# Editing a minibinder against a HotDog ACOT-type domain-containing protein

The target is a HotDog ACOT-type domain-containing protein from Gnathostomata.

Target sequence: KAPNEEERKIIHELFLHTLDPRTVSFSGRILPQNAKWMEDTRLKSLEMCHPKEHSIHRNIFGGFLMKKAFELSWANACMYIKSRPSEVFVDNILFHRPVEIGSLLYLSSQVCYTERNFIQIRVHSEVVDPLTLERKTTNVFHFTFSSDKEAPKVFPKTYGESMLYLDGKRHYKASIKGICENLYFTSD

Starting binder: MEEDGVRIYYNASKVVDGDGSVSIRLWMKIEFSDDDDDDDDLEILRIASNMILRIVNDLFAEFF

Co-folded model of the target and the binder:
Amino acid sequence: KAPNEEERKIIHELFLHTLDPRTVSFSGRILPQNAKWMEDTRLKSLEMCHPKEHSIHRNIFGGFLMKKAFELSWANACMYIKSRPSEVFVDNILFHRPVEIGSLLYLSSQVCYTERNFIQIRVHSEVVDPLTLERKTTNVFHFTFSSDKEAPKVFPKTYGESMLYLDGKRHYKASIKGICENLYFTSD
Amino acid sequence: MEEDGVRIYYNASKVVDGDGSVSIRLWMKIEFSDDDDDDDDLEILRIASNMILRIVNDLFAEFF
């Protein structure tokens, strides 16, 4: 998870692109045109887990979880680029056997990386027991959305956000590779 | 899988880790038709999200 040499150069260039070129101090960071701070893209939601059709006892929690994560990320993408996405790609999501925990689902979505008309969104999910307040991460989802226009660039402010940016780029690359491989198989 | 302006392609496989735990690896591509979208954006989302729910639940039943 540590950045390699090329990735460290990417983070450094991102930092340089947010410096005011007319100051010798870091009195403030500025965004280039058509750009947004990663922190300003965050959307959160709270969902109630319905016991009947989305009961974690019936091993249907994964579908409910992905449904809600997709809905939040779709909204995030729409608000980010101000148009409806045309395609969505999901690559290499791992679902584990569901664990019976809490009735509250907390989701946090944010734009982590963009390239041309593609938007990479990360959704962190956790379940919370409302009586004990115990929290457990259930999944982290990675969605690649495509749009009909070029997406604003997303910039990290902190080192932690820089790691999310790099992780987003890695998942974007994996999604694009998966498109080529799976389109080839489906065409046969 | 296709329904009212939404088409979903997917590929899934079972992953068994070294400790014997089981996971599902999922690749998915969701396509939205470029039809008239005046007031139907939320309906298209609802259709897609329910298709995702059905696909993932079927995979859980198959692999778990």

Every structure and effect on binding described here comes from computation, not experiment.

## p.Asn11Asp, p.Asp37Glu, p.Asp41Lys and p.Leu53Ile

This mutant is predicted to engage the target less strongly than the starting binder, which remains the current lead. Binder position 11 loses its hydrogen bond to target Asn182, and Ile53 no longer reaches target Phe64. Lys41 trades a salt bridge with target Arg84 for simple packing, bringing two positive groups together, and leaves target Trp74. Position 37 has no stable contact either way. Any of the losses could contribute.

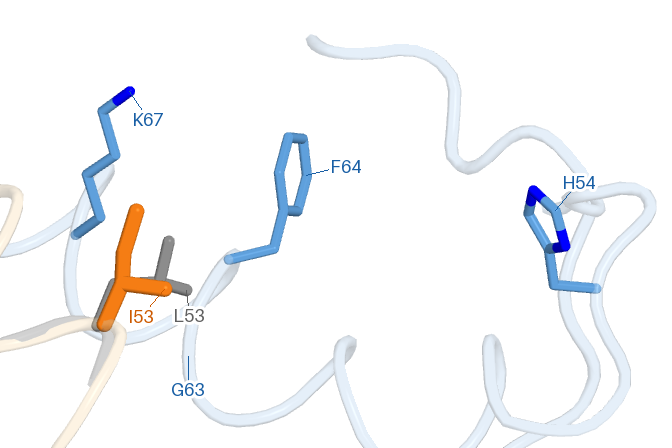
The p.Leu53Ile edit (old side chain gray, new orange) is shown with target His54, Gly63, Phe64 and Lys67 (blue). The close-ups each come from a single predicted structure, whose polar contacts are dashed; the description keeps to bonds found in a majority of the models.

## p.Asp41Asn and p.Asn57Tyr

I'd call this pair neutral for predicted binding, and it is not retained. In the binder's helix, uncharged Asn41 gives up the salt bridge to target Arg84. Tyr57 loses a hydrogen bond to the target's Gly63 backbone but rests against target Asn59 and Ile60. Either those polar contacts matter little or the new packing offsets them.

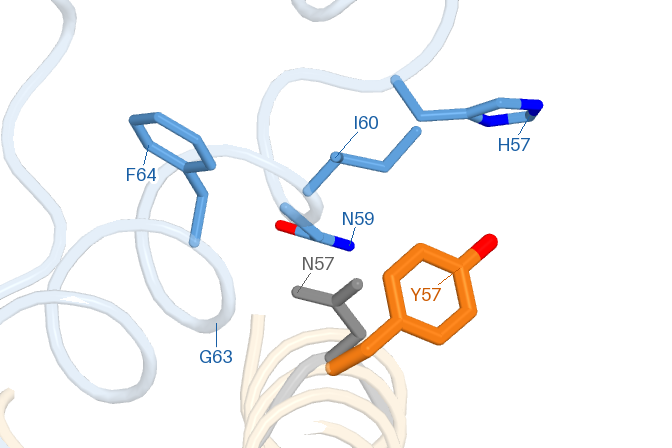
The p.Asn57Tyr edit is shown with target Asn59, Ile60 and Gly63.

## p.Ile30Arg and p.Phe60Arg

These edits greatly weaken modelled binding and are discarded. Binder Ile30, on the strand that pairs with the target, lies against target Phe70 and Val88. Arg30 abandons that hydrophobic patch and sits near the like-charged target Arg84. The binder shifts, and its strand pairs with different target residues. Binder Arg60 adds hydrogen bonds to the target backbone at Asn59 and His96, which apparently cannot compensate.

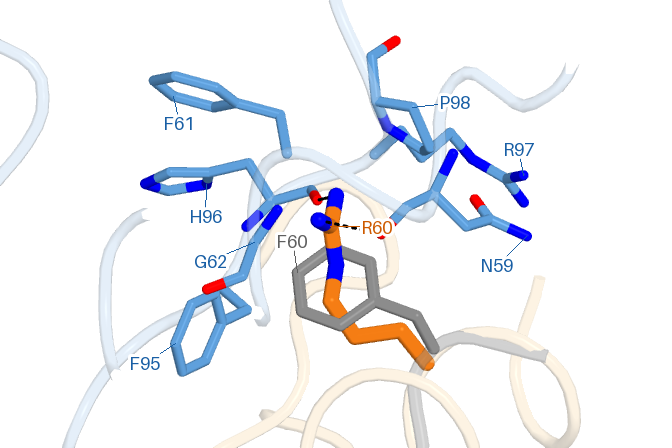
The p.Phe60Arg edit is shown with target Asn59, Gly62, Phe95, His96 and Pro98.

## p.Leu53Glu and p.Phe60Gln

With these edits, the mutant is expected to outperform the current lead, and both are carried forward. On the binder's helix, Glu53 keeps leucine's contacts with target Gly63, Phe64 and Lys67 and adds a salt bridge to that lysine. Gln60 only grazes the area around target Phe95 where phenylalanine packed. The new charge pair is the likelier source of the gain, although neither edit is tested alone.

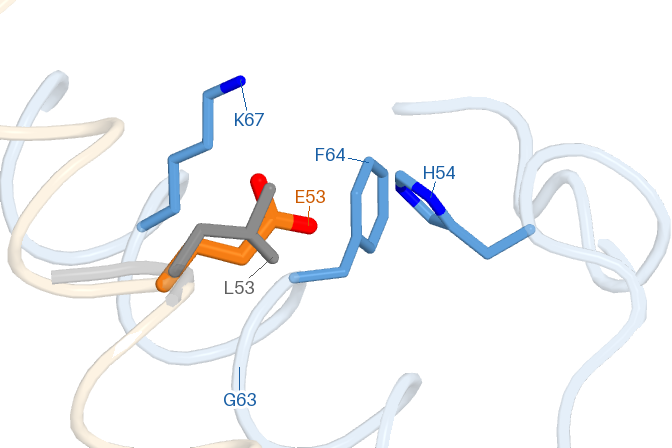
The p.Leu53Glu edit is shown with target Gly63, Phe64 and Lys67.

## p.Phe32Tyr, p.Ser49Gly, p.Asn50Asp and p.Asn57Tyr

Applied to the current lead, this set is predicted to be highly detrimental and is dropped. Binder Tyr32 hydrogen-bonds to target Trp74 but loses phenylalanine's backbone pairing with target Ser86 and packing on Val88. Gly49 removes most contact with the target helix at Lys67, Phe70 and Glu71, and glycine may also destabilize the binder's helix. Tyr57 has no lasting contact. A salt bridge from binder Asp50 to target Lys67 does not rescue the mutant.

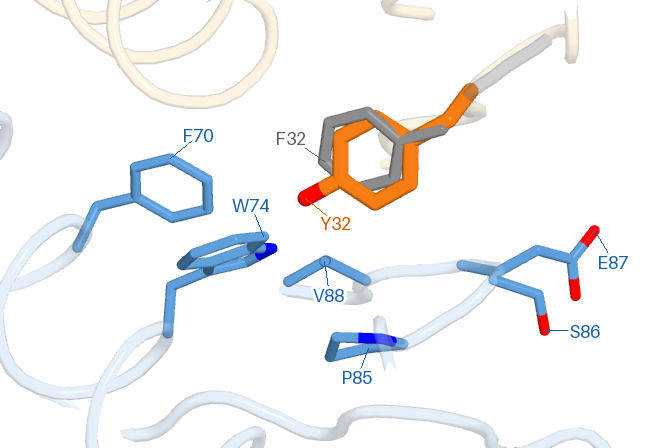
The p.Phe32Tyr edit is shown with target Trp74, Pro85, Ser86 and Val88.

## p.Arg25Asn, p.Leu26Lys, p.Leu45Trp and p.Asn50Ile

Computed binding is far weaker, and the current lead stands. The mutant cannot be placed reliably on the target, so only the old contacts are informative. Binder Arg25 pairs with target Asp91, and Asn50 hydrogen-bonds to target Lys67. Leu26 covers target Met66 and Leu94, while Leu45 meets target Phe70, Glu71 and Trp74. A charge at the first leucine site or extra bulk at the second could plausibly disrupt the interface.

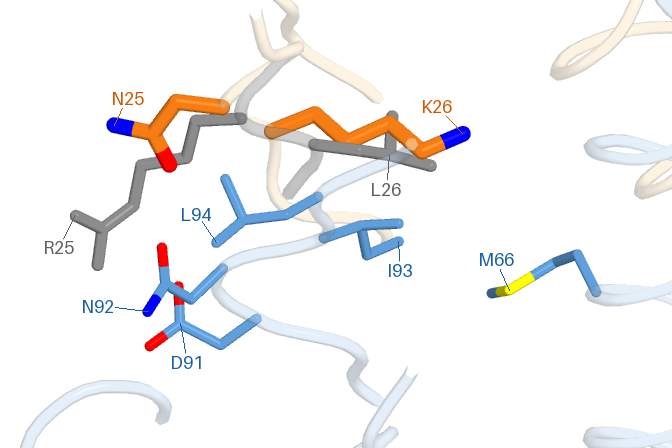
The p.Leu26Lys and p.Arg25Asn edits are shown with target Met66, Asp91, Asn92 and Leu94.

## p.Arg25Val and p.Glu31Thr

This mutant is predicted to engage the target about as strongly as the current lead, which is kept. On the pairing strand, Val25 forfeits the salt bridge to target Asp91, while Thr31 removes a negative charge beside target Glu87. A lost attraction and a relieved repulsion may cancel, or both may be minor.

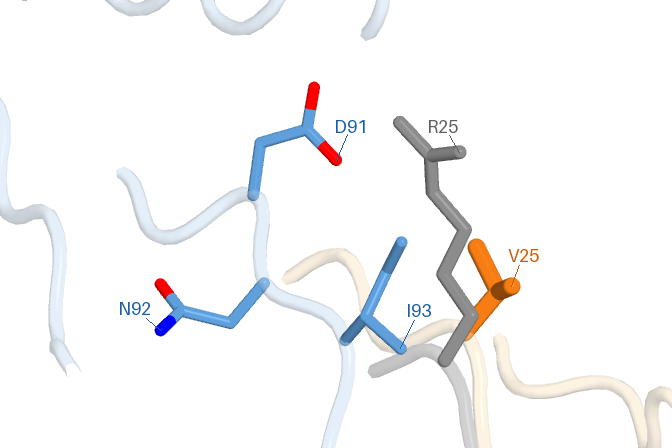
The p.Arg25Val edit is shown with target Asp91, Asn92 and Ile93.

## p.Leu26Ala, p.Ile30Ser, p.Asp36Val and p.Asn57Ile

I'd call this set a heavy loser for predicted binding, and it is discarded. Binder Ala26 and Ser30 still hydrogen-bond to the target strand through their backbones, but the packing against target Met66, Leu94, Phe70 and Val88 at these positions disappears. Ile57 exchanges a hydrogen bond for contact with target Ile60, and loop residue Val36 only brushes target Arg84. Strand pairing seems insufficient without hydrophobic side chains alongside it.

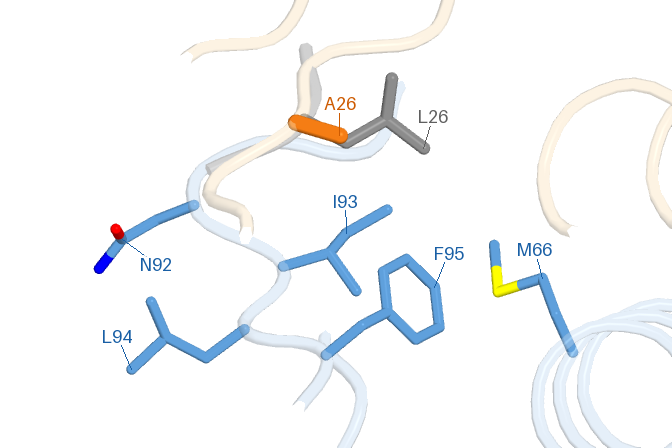
The p.Leu26Ala edit is shown with target Met66, Asn92, Ile93 and Leu94.

## p.Glu31Met and p.Asp36Gln

These edits leave modelled binding essentially unchanged and are not adopted. Binder Met31 removes the like-charge pairing with target Glu87 but makes little contact, and Gln36 scarcely reaches target Arg84. As with threonine, neutralizing position 31 brings no evident gain, suggesting that the repulsion is mild.

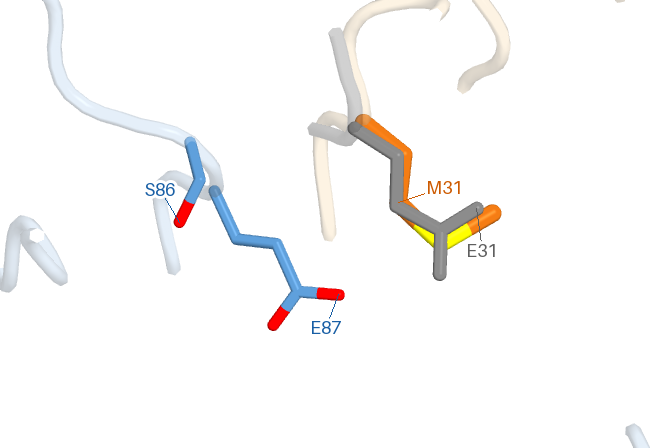
The p.Glu31Met edit is shown with target Ser86 and Glu87.

## p.Tyr9Phe, p.Val22Asn, p.Asp41Glu and p.Ala61Val

Against this mutant, the current lead is expected to remain the better binder. Phe9 preserves contact with target Leu183, and binder positions 22 and 61 stay marginal. Glu41 keeps its charge but packs against target Arg84 without a salt bridge, and binder Ile30 loses target Phe70. The best explanation is uncertain, since that salt bridge is also absent from the neutral Asn41 mutant.

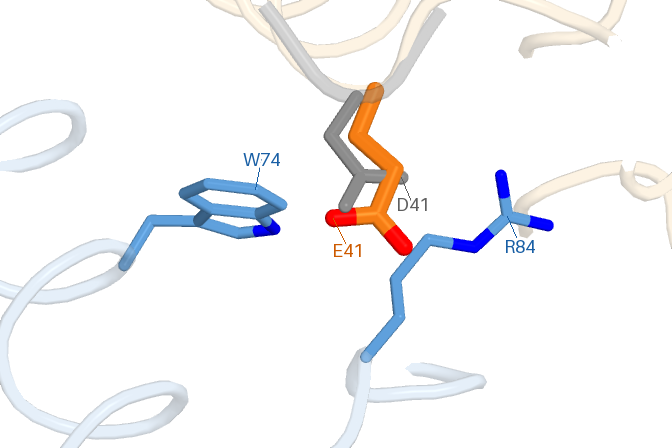
The p.Asp41Glu edit is shown with target Trp74 and Arg84.

## p.Asn11Ala, p.Arg25Glu, p.Leu45Phe and p.Gln60Met

This combination is predicted to be detrimental and is dropped. Binder Ala11 cannot keep the hydrogen bond to target Asn182, and Glu25 reverses the charge that paired with target Asp91. Phe45 retains leucine's partners, while Met60 restores packing on target Phe95 and Pro98. The strand pairing also rearranges, and binder Leu26 leaves target Met66 and Leu94, which may outweigh the added packing.

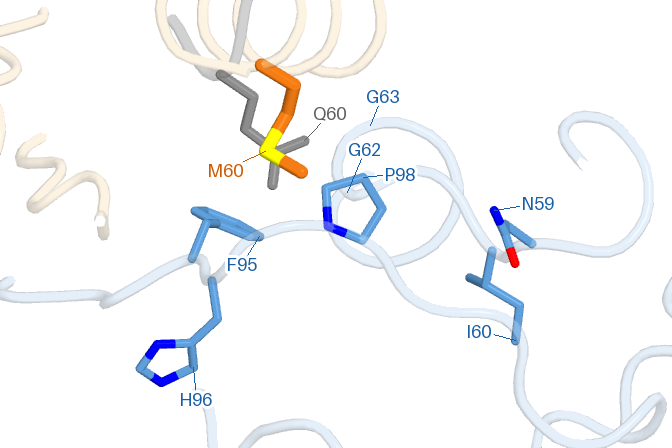
The p.Gln60Met edit is shown with target Phe95 and Pro98.

## p.Asp37Tyr and p.Phe64Tyr

Computed binding is about the same, so the current lead is kept. At the binder's C-terminus, Tyr64 retains contact with target His96 and adds packing and a hydrogen bond to target Arg97, the latter through that residue's backbone. Loop residue Tyr37 only skims target Arg84. These peripheral contacts appear to add little.

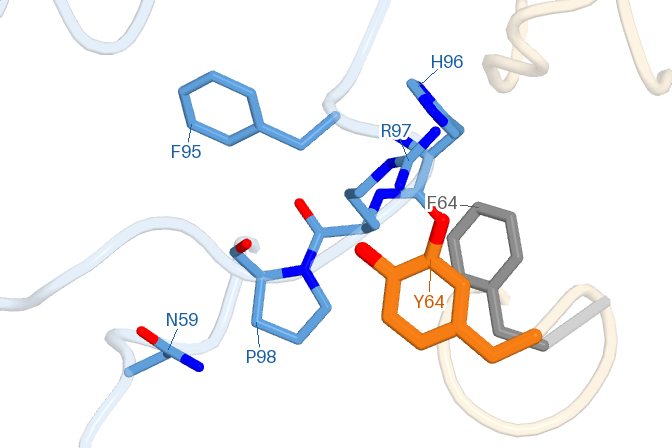
The p.Phe64Tyr edit is shown with target His96 and Arg97.

## p.Ser21Asn and p.Ile30Tyr

This mutant is predicted to engage the target far less strongly than the current lead and is discarded. Binder position 21 has no stable contact before or after. Tyr30 keeps isoleucine's partners, target Phe70 and Val88, but binder Leu26 loses target Met66 and Leu94, and the pairing changes further along the strand. The larger ring may fit only by disturbing neighboring packing.

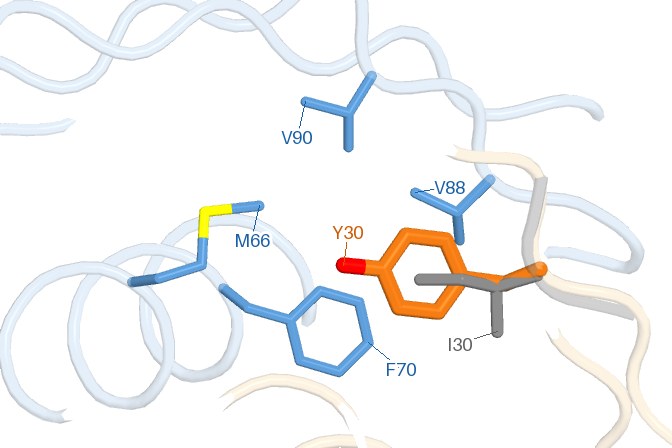
The p.Ile30Tyr edit is shown with target Met66, Phe70, Val88 and Val90.

## p.Phe32Tyr and p.Ser49Thr

I'd call this pair a loser for predicted binding, and neither edit is retained. Binder Tyr32 again loses the backbone pairing with target Ser86 and the packing on Val88. Thr49 stays against the target helix without serine's hydrogen bond to target Glu71, and neighboring binder Ala48 loses target Phe70. Both sites may have little room for an extra group.

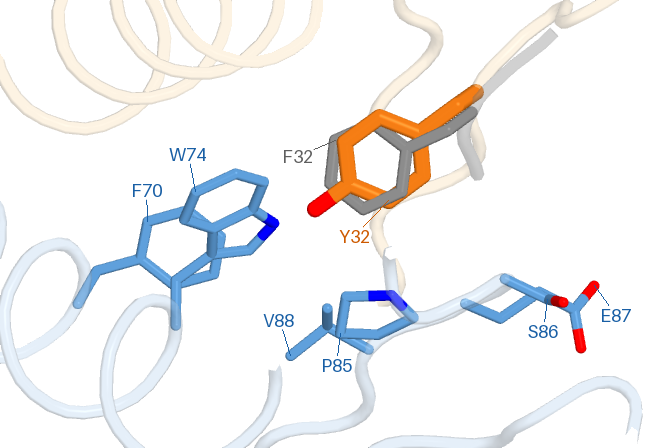
The p.Phe32Tyr edit is shown with target Trp74, Pro85, Ser86 and Val88.

## p.Glu31Pro and p.Ala48Trp

These edits weaken modelled binding and are dropped. Binder Pro31 hardly contacts target Ser86 and Glu87, Trp48 meets target Phe70 as alanine does, and binder Phe32 gains packing. The contacts do not explain the decline. Proline may strain the strand, or tryptophan may crowd the helix.

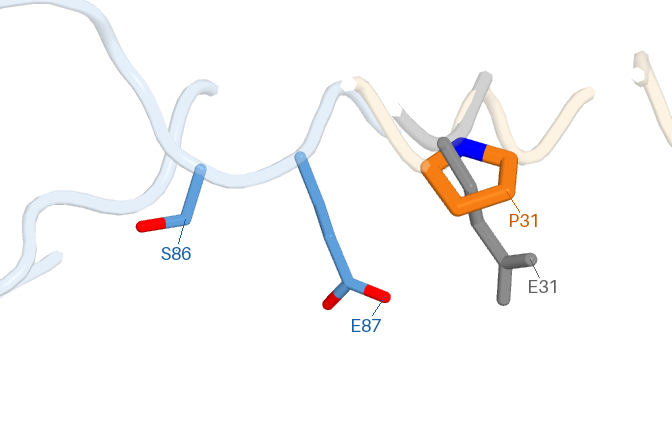
The p.Glu31Pro edit is shown with target Ser86 and Glu87.

## p.Val15Ile, p.Lys29Arg, p.Ile30Glu and p.Asn50His

The current lead is expected to bind far better than this mutant and stays in place. Binder Arg29 preserves lysine's contacts with target Glu87 and Phe89, and Ile15 is marginal. His50 loses the hydrogen bond to target Lys67. Glu30 sets a carboxylate against hydrophobic target Phe70 and Val88, and binder Leu26 loses target Met66. Burying that charge is probably costly.

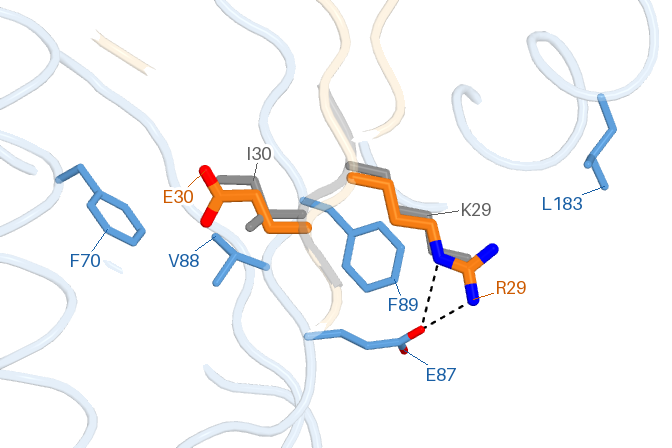
The p.Ile30Glu and p.Lys29Arg edits are shown with target Phe70, Glu87, Val88 and Phe89.

## p.Tyr9Asp, p.Asp41Met, p.Ser49Ala and p.Phe64Leu

This set is predicted to be beneficial, and all four edits are carried forward. Binder Met41 replaces the salt bridge with packing against target Trp74 and Arg84. Ala49 keeps serine's packing on target Lys67, Phe70 and Glu71 without the hydrogen bond, and it is more helix-favoring than glycine or threonine. Asp9 largely releases target Leu183, while Leu64 stays on target His96. Better nonpolar fit along the helix may explain the gain, although no edit is isolated.

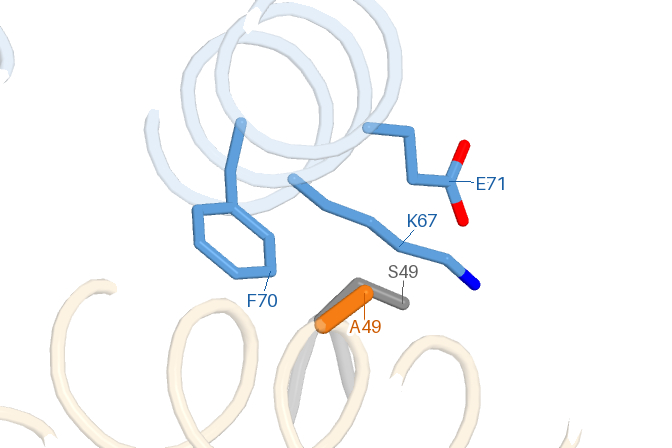
The p.Ser49Ala edit is shown with target Lys67, Phe70 and Glu71.

## Final design

The best design overall carries p.Tyr9Asp, p.Asp41Met, p.Ser49Ala, p.Leu53Glu, p.Phe60Gln and p.Phe64Leu. It is predicted to bind better than the starting binder, with a confidently modelled interface.

Final sequence: MEEDGVRIDYNASKVVDGDGSVSIRLWMKIEFSDDDDDDDMLEILRIAANMIERIVNDLQAEFL

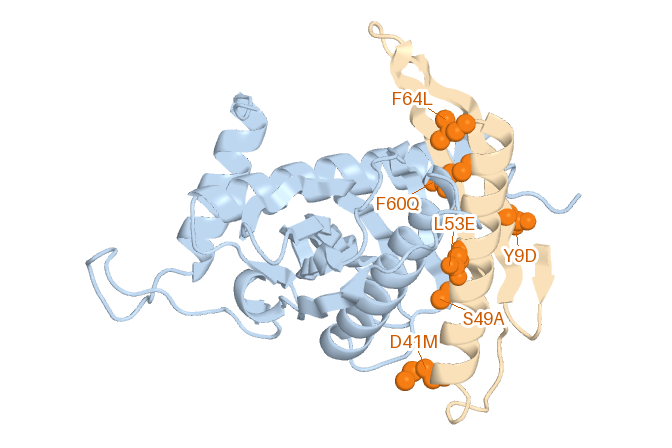
The final complex shows the target in pale blue, the binder in pale orange and the changed side chains as orange spheres.

## What the target wants

The predictions favor a binder strand that pairs with target Ser86 through Leu94, anchored by hydrophobic side chains: Leu26 against target Met66 and Leu94, Ile30 against target Val88, and Phe32 against target Trp74 and Val88. Every mutant altering one of these anchors fares worse, and always much worse for positions 26 and 30, though other edits accompany each change.

On the binder's helix, the predictions favor nonpolar contact with target Met66, Phe70 and Trp74, supplied by Met41, Leu45, small alanines at 48 and 49, and Ile52. Glutamate at 53 complements target Lys67. The side chains at binder positions 31, 36, 37 and 64 appear more tolerant.

The predictions argue against charging, shrinking or enlarging the strand anchors, against glycine or threonine at 49, and tentatively against proline at 31 or aromatic bulk at 45 and 48.